The binder covered a mixed surface on its target, a nucleotidyltransferase family protein from Azonexaceae: strands bearing acidic and hydrophobic side chains, with loops and short helices alongside. The starting design, a 66-residue minibinder, met this surface mainly through its first and third helices.

Target sequence: MKAPSERVAYGLPLSDLKRILAVLAQEPAIRRVILFGSRAKWNFRNGSDIDLCLEAPALDPGKVSRLASDLDDLLLPWKIDLILRHEIQHPGLVDHIQRVGIPLVIGMAAAQ

Starting binder: DEEIRRAIDEIQREFDSVPFEDLLARLNRLEAEAGRISEALRRYVRFQRKLFLDLYEEQQRERSSQ

Structure prediction before any mutation:
Amino acid sequence: MKAPSERVAYGLPLSDLKRILAVLAQEPAIRRVILFGSRAKWNFRNGSDIDLCLEAPALDPGKVSRLASDLDDLLLPWKIDLILRHEIQHPGLVDHIQRVGIPLVIGMAAAQ
Amino acid sequence: DEEIRRAIDEIQREFDSVPFEDLLARLNRLEAEAGRISEALRRYVRFQRKLFLDLYEEQQRERSSQ
């Protein structure tokens, strides 16, 4: 059992962040997860949301609702908001999230 | 929820031509409307609002850095 002294990332215990990423990793249509919002800008408060942009061009829209439900079922103390990258159409918004967003590593849940 | 998504598309198109405080007021109203439909739709609008606000703030910083 891991000690509670593990690293904090973006104001989150790394173990909680890994649980979030493990849920997302179960969906192979997700190519990249990009952290956005106050946590990416380092101006968050303790209760700040976790805002995630999903690069998943082949993802069925019904699956997004299921992913959101699966993340809510982790019972973490933060709201996790999801948006699909292709729902962002304004070029300035696209450029902005690419510049300030922090790509998160996914797929480690299945490590041997 | 297509009406809400179309309204977001319209706001995206107007971002550079309408005062930001007017766009923000529209986004706040849209979030309330979305919340009467579903929590998922409310979260979608809320995320969009965060994106618009963050881009606007970046643009203000860029103008100040000259």

All structures and binding effects described here were inferred by computation, and none was observed experimentally. Each candidate was built on and compared with the baseline, the best design up to that point.

## Candidate 1

Leucine in place of Asp9 left predicted binding about the same, so the baseline stayed. On the first helix, the aspartate had only grazed the target's Gln89. Leucine packed against it, but the binder's Gln12 lost packing there while gaining a backbone hydrogen bond, perhaps an even trade.

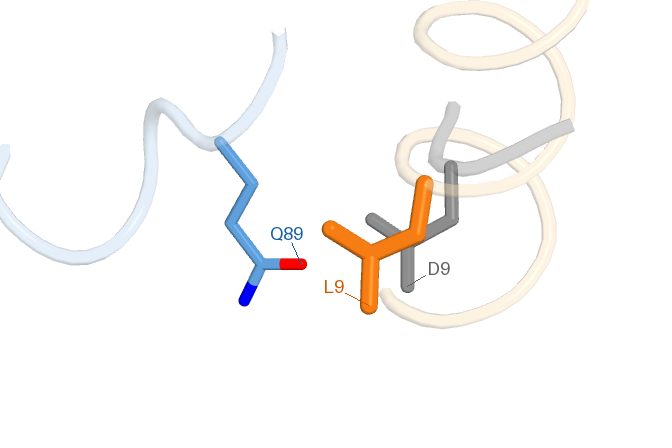
Leucine in place of Asp9 beside target Gln89, with the old side chain gray, the new one orange and target residues blue. Here and below, any dashes link polar atoms that lie close in one sampled model; the description keeps to bonds found in a majority of the models.

## Candidate 2

With leucine in place of Asp54 and tyrosine in place of Glu57, predicted binding was weaker. Both third-helix acids had formed salt bridges with the target's Lys41, and Asp54 had also hydrogen-bonded to its His96. Losing those bonds may have mattered, but no reliable pose emerged.

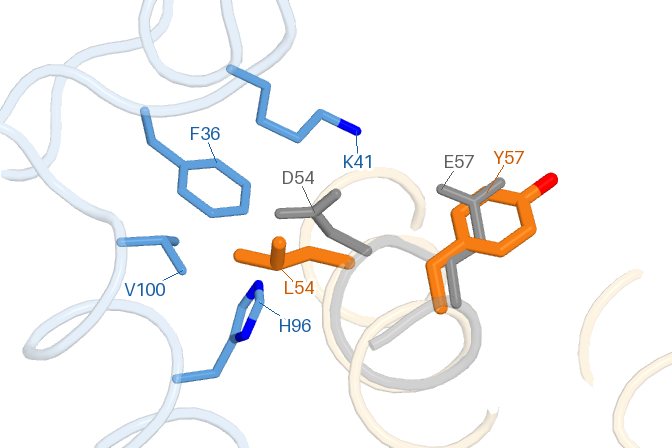
Leucine 54 and tyrosine 57, overlaid on the earlier pose near target Phe36, Lys41 and His96.

## Candidate 3

Tyrosine in place of Phe47, with aspartate in place of Glu62, was predicted to impair binding severely. Phe47 had nestled among the target's Phe36, Asp51, Leu52, Asp81, Leu82 and Ile83, whereas Glu62 had no lasting contact. An added hydroxyl might fit that pocket poorly, though the pose was uncertain and the edits were not separated.

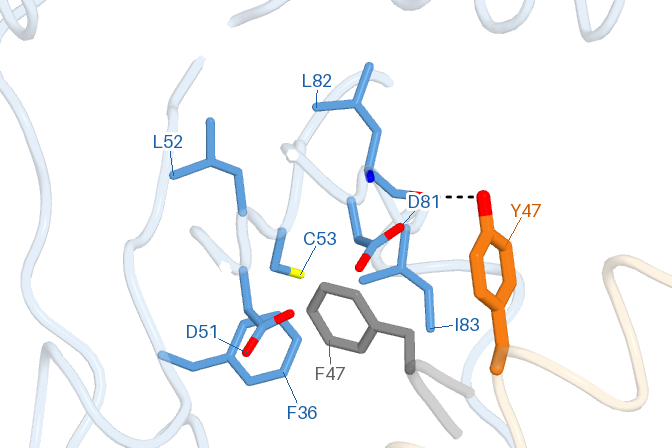
Tyrosine in place of Phe47 among target Phe36, Leu52, Asp81 and Ile83.

## Candidate 4

Histidine in place of Gln12 and lysine in place of Phe47 were together predicted to destabilize the complex. Gln12 had hydrogen-bonded to the target's backbone at Gln89 and His90. Disturbing those bonds or burying a charge in the phenylalanine's pocket could have been responsible; the model gave no dependable pose.

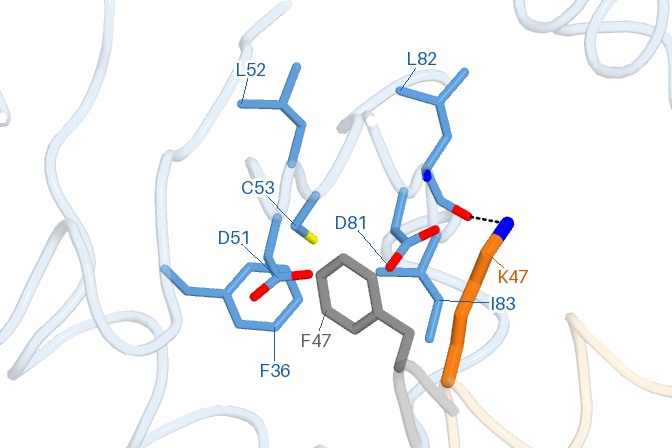
Lysine in place of Phe47 near target Phe36, Leu52, Asp81 and Ile83.

## Candidate 5

Valine in place of Asp54 made predicted binding far weaker. The binder could not be placed with confidence, but this single edit showed that the position mattered. Valine cannot make the aspartate's polar bonds to the target's Lys41 and His96, and its branched shape also suits helices poorly.

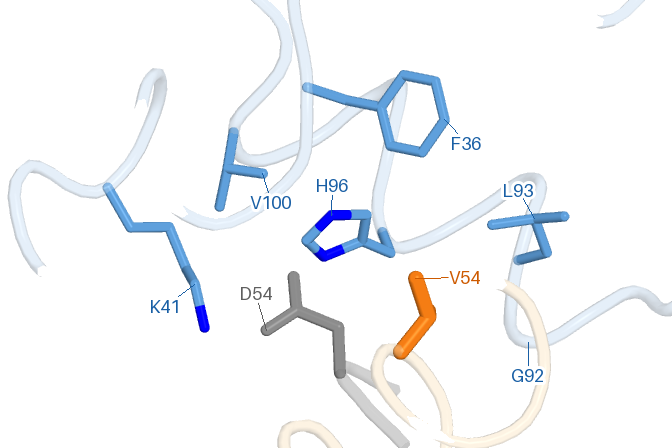
Valine in place of Asp54 near target Phe36, Lys41 and His96.

## Candidate 6

Methionine in place of Arg46, plus lysine in place of Leu51, was predicted to destabilize the complex greatly. Arg46 had paired with the target's Asp49, and Leu51 had rested on its Phe36 and Ile88. Removing a salt bridge and putting charge on a hydrophobic patch were both plausible costs, with no trustworthy pose to distinguish them.

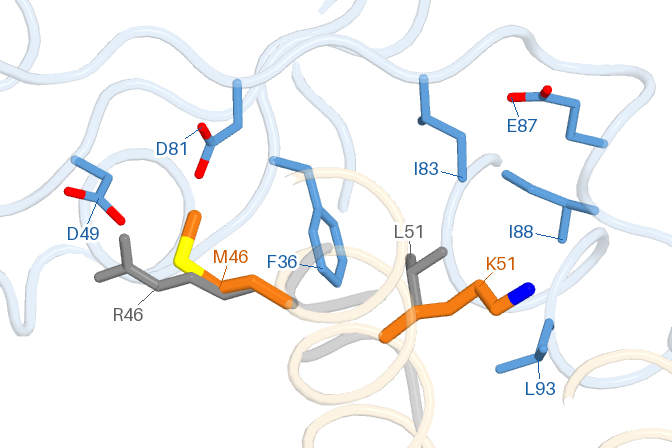
Methionine 46 and lysine 51, overlaid on the earlier pose near target Phe36, Asp49 and Ile88.

## Candidate 7

Serine in place of both Arg43 and Asp54 was predicted to improve binding, and this became the baseline. Arg43 had formed salt bridges with the target's Asp72 and Asp81; serine instead hydrogen-bonded to Asp81 and the Leu82 backbone. Ser54 hydrogen-bonded to the target's Lys41 and His96, suggesting that a small polar group could serve there without a charge. The binder's Phe47 also reached the target's Ile97. Neither serine could be credited alone.

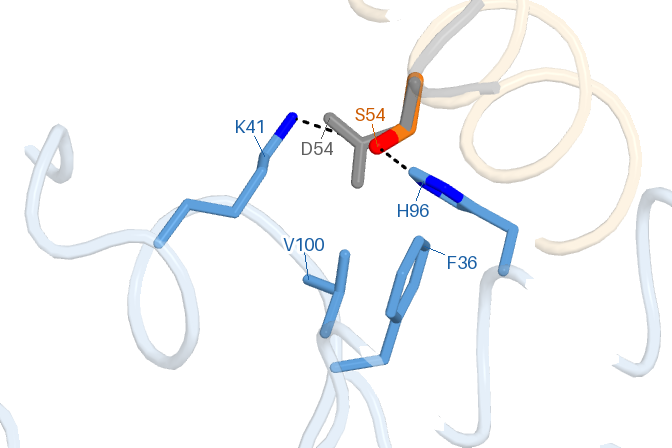
Serine in place of Asp54 near target Phe36, Lys41 and His96.

## Candidate 8

Alanine in place of Phe47, alongside lysine in place of Leu51, gave much weaker predicted binding and no convincing pose. The original pair had shared the target's Phe36 and covered the nonpolar surface around it. Shrinking one and charging the other probably dismantled much of that packing.

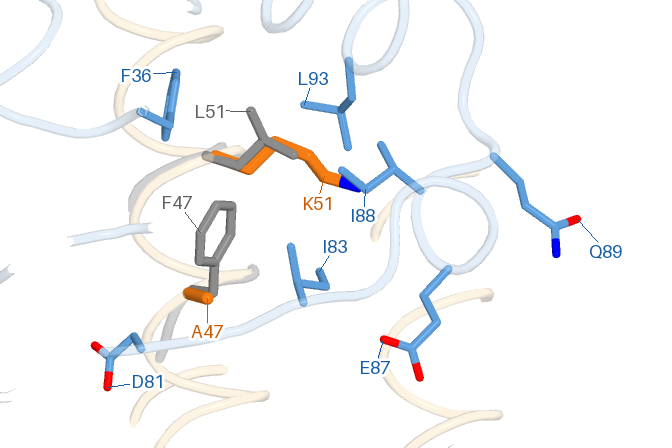
Alanine 47 and lysine 51, overlaid on the earlier pose near target Phe36, Ile83 and Ile88.

## Candidate 9

Methionine in place of Phe52 was predicted to stabilize the complex greatly, and it was carried forward. Both side chains packed from the third helix onto the target's Leu93, so the contacts did not explain the gain. Flexible methionine may simply have fitted more comfortably than a rigid ring.

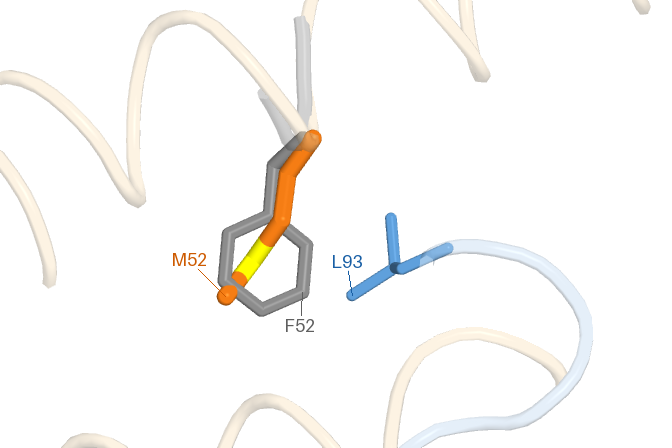
Methionine in place of Phe52 beside target Leu93.

## Candidate 10

Arginine in place of Asp9, threonine in place of Ser17, histidine in place of Tyr44 and lysine in place of Arg49 together made predicted binding stronger. All entered the baseline. Arg9 packed on the target's Gln89, His44 retained the tyrosine's contacts with its Ile83 and Glu87, and the other two had no stable target contact. Reversing the charge near Glu87 may have helped, but no edit was isolated.

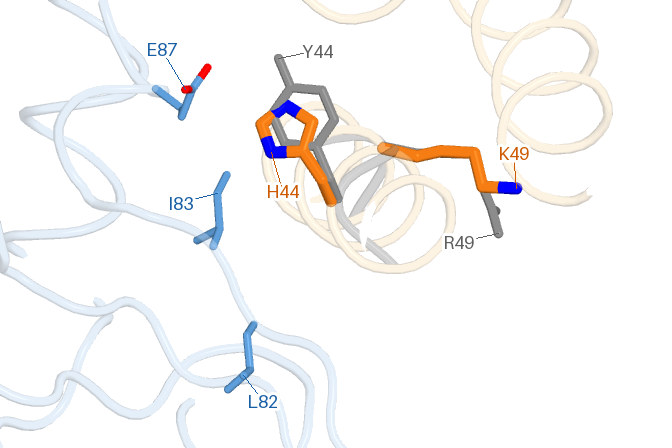
Histidine 44 and lysine 49, shown with target Leu82, Ile83 and Glu87.

## Candidate 11

Glutamate in place of Lys50 was predicted to impair binding sharply. From the third helix, lysine had formed salt bridges with the target's Asp49, Asp51 and Asp81. Glutamate lost them all and merely brushed the target's Phe36, presumably repelled by the acidic cluster.

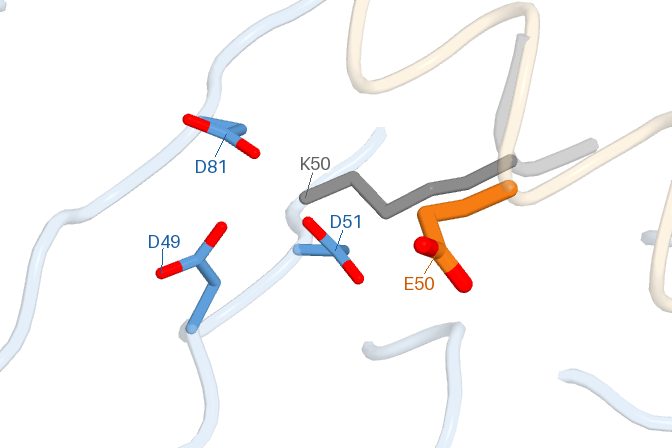
Glutamate in place of Lys50 near target Asp49, Asp51 and Asp81.

## Candidate 12

Glycine in place of Gln48 and phenylalanine in place of Leu55 made little difference to predicted binding and were not kept. Glycine gave up a hydrogen bond to the target's Glu87 backbone and most packing on its Ile83. Phenylalanine covered the target's Gly92, Leu93 and His96 as leucine had. Small gains elsewhere may have offset the losses.

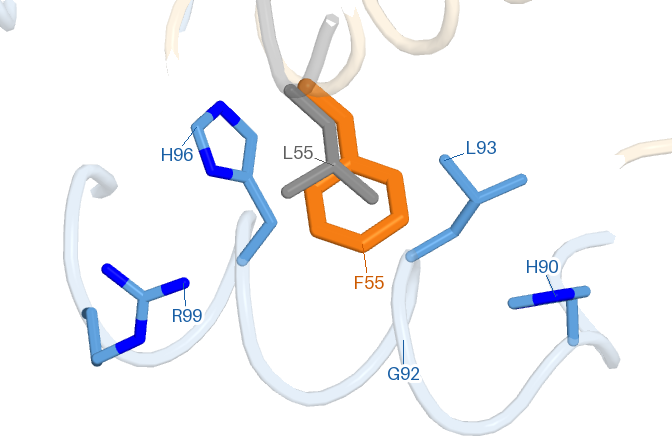
Phenylalanine in place of Leu55 near target Gly92, Leu93 and His96.

## Candidate 13

With serine in place of Glu39 and valine in place of Leu55, predicted binding held roughly steady, as did the baseline. Serine dropped a salt bridge to the target's Lys79, while the shorter valine still touched its Leu93 and His96 but missed Gly92. Neither lost contact appeared essential.

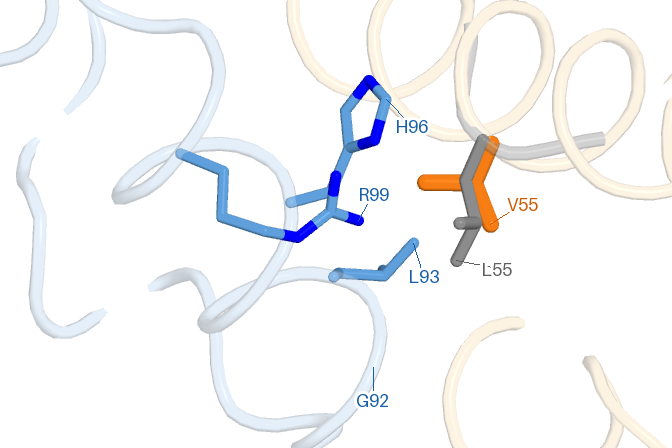
Valine in place of Leu55 near target Gly92, Leu93 and His96.

## Candidate 14

Serine in place of Gln48, with alanine in place of Ser64, was predicted to stabilize the complex, giving a new baseline. Ser48 lost the bond to the target's Glu87 backbone and scarcely reached its Ile83; position 64 remained off the interface. Meanwhile the binder's Arg9 took over the Glu87 salt bridge from Arg5, which moved onto the target's Pro61. That rearrangement might have helped, although polar bonds from the binder's Glu39 and Ser43 were also lost.

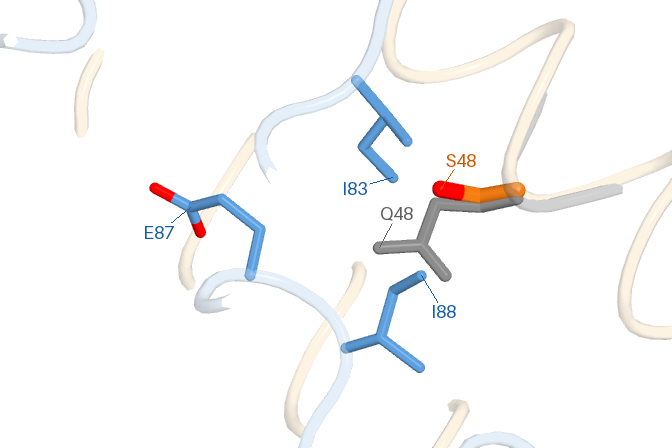
Serine in place of Gln48 near target Ile83, Glu87 and Ile88.

## Candidate 15

Tyrosine in place of Phe15 had no clear effect on predicted binding and was not retained. Either ring packed from the first helix against the target's His90, and the hydroxyl found no new target partner.

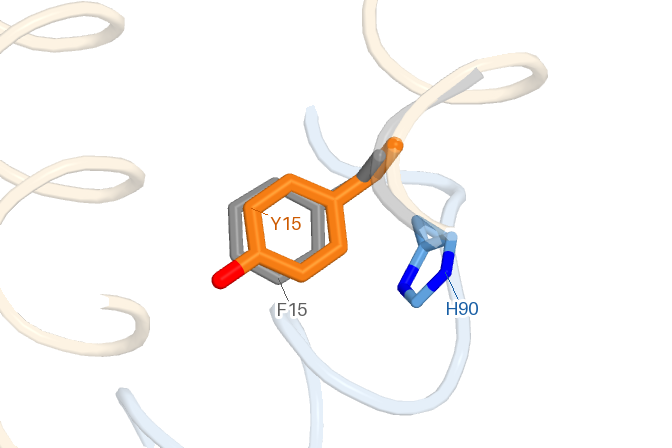
Tyrosine in place of Phe15 beside target His90.

## Candidate 16

Lysine in place of Arg5 left predicted binding essentially unchanged, so arginine stayed. The edit exchanged packing on the target's Pro61 for a salt bridge with its Glu87, apparently a contact of similar worth.

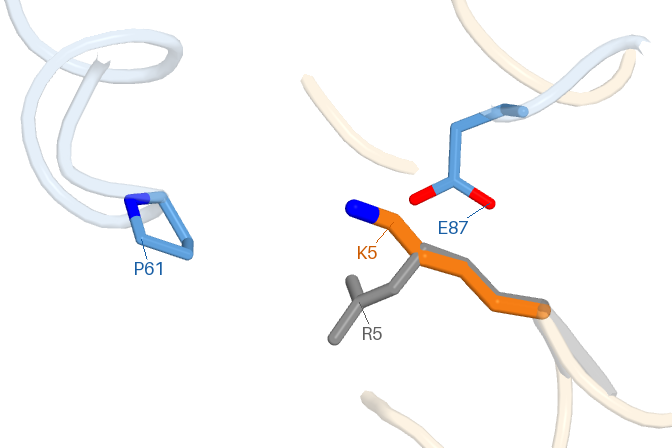
Lysine in place of Arg5 near target Pro61 and Glu87.

## Candidate 17

Glutamine in place of Lys50 weakened predicted binding. Like glutamate, it lost the salt bridges to the target's aspartates and only skimmed its Phe36. Since a neutral side chain also fell short, the positive charge itself seemed valuable, beyond simply avoiding repulsion.

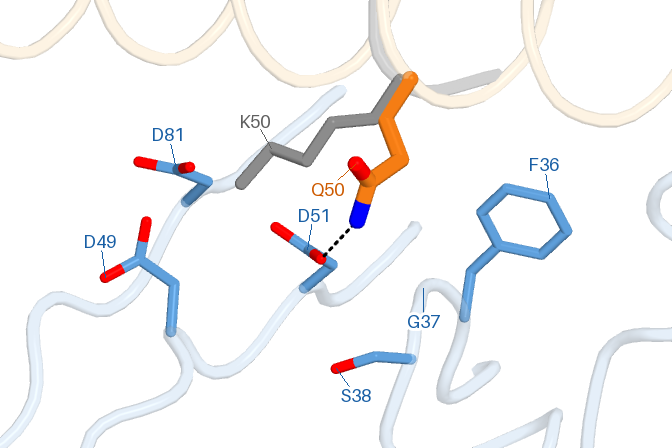
Glutamine in place of Lys50 near target Phe36, Asp49, Asp51 and Asp81.

## Candidate 18

Methionine in place of Arg5 and histidine in place of Ser54 were predicted to impair binding heavily. Methionine packed on the target's Glu87 instead of Pro61. Histidine kept packing on the target's Phe36 and His96 and reached Gly37, but lost serine's hydrogen bonds to Lys41 and His96. The ring may have been too bulky, though methionine could share the blame.

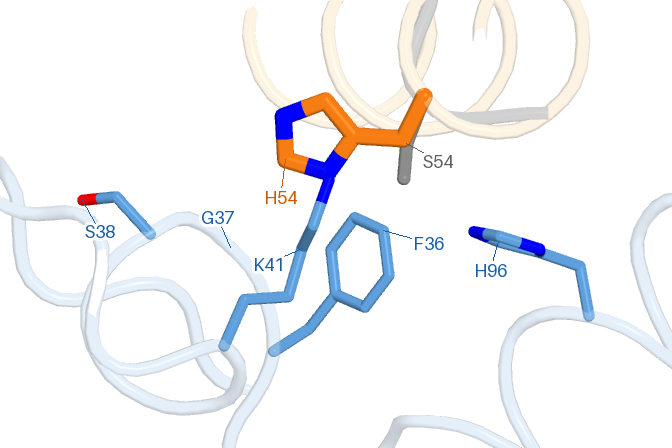
Histidine in place of Ser54 near target Phe36, Gly37, Lys41 and His96.

## What the predictions favored

Candidate 14 was the best overall, with a confidently modelled interface and far stronger predicted binding than the start. It carried Arg9, Thr17, Ser43, His44, Ser48, Lys49, Met52, Ser54 and Ala64.

Final binder: DEEIRRAIREIQREFDTVPFEDLLARLNRLEAEAGRISEALRSHVRFSKKLMLSLYEEQQRERASQ

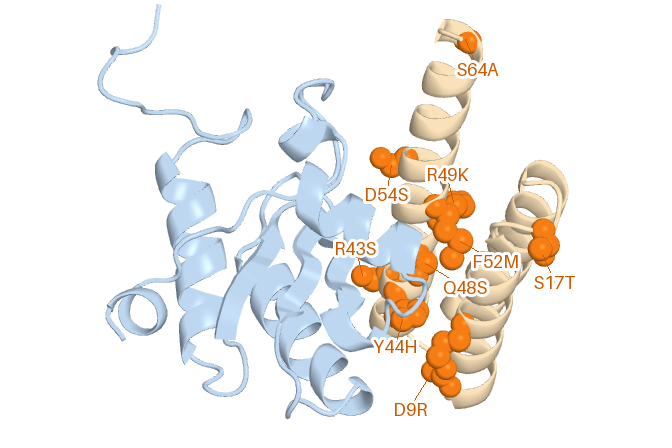
The final complex, with the target pale blue, the binder pale orange and side chains that differ from the start as orange spheres.

The predictions favored a hydrophobic center on the binder's third helix: Phe47 and Leu51 around the target's Phe36, and Met52 against its Leu93. Beside that center, they favored positively charged Lys50 facing the target's Asp49, Asp51 and Asp81, and a small hydrogen-bonding residue at binder position 54, serine or aspartate, by the target's Lys41 and His96. On the first helix, Arg9 and Gln12 engaged the target's stretch from Glu87 to His90, though their individual worth was not established.

There appeared to be more freedom at binder position 15, which accepted either ring tried, at 55, which accepted different hydrophobic sizes, and at 48, which could be small. The predictions argued most directly against losing the positive charge at 50 or placing valine at 54. From combined edits, they also discouraged leucine or histidine at 54, lysine at 51 and every replacement tried for Phe47.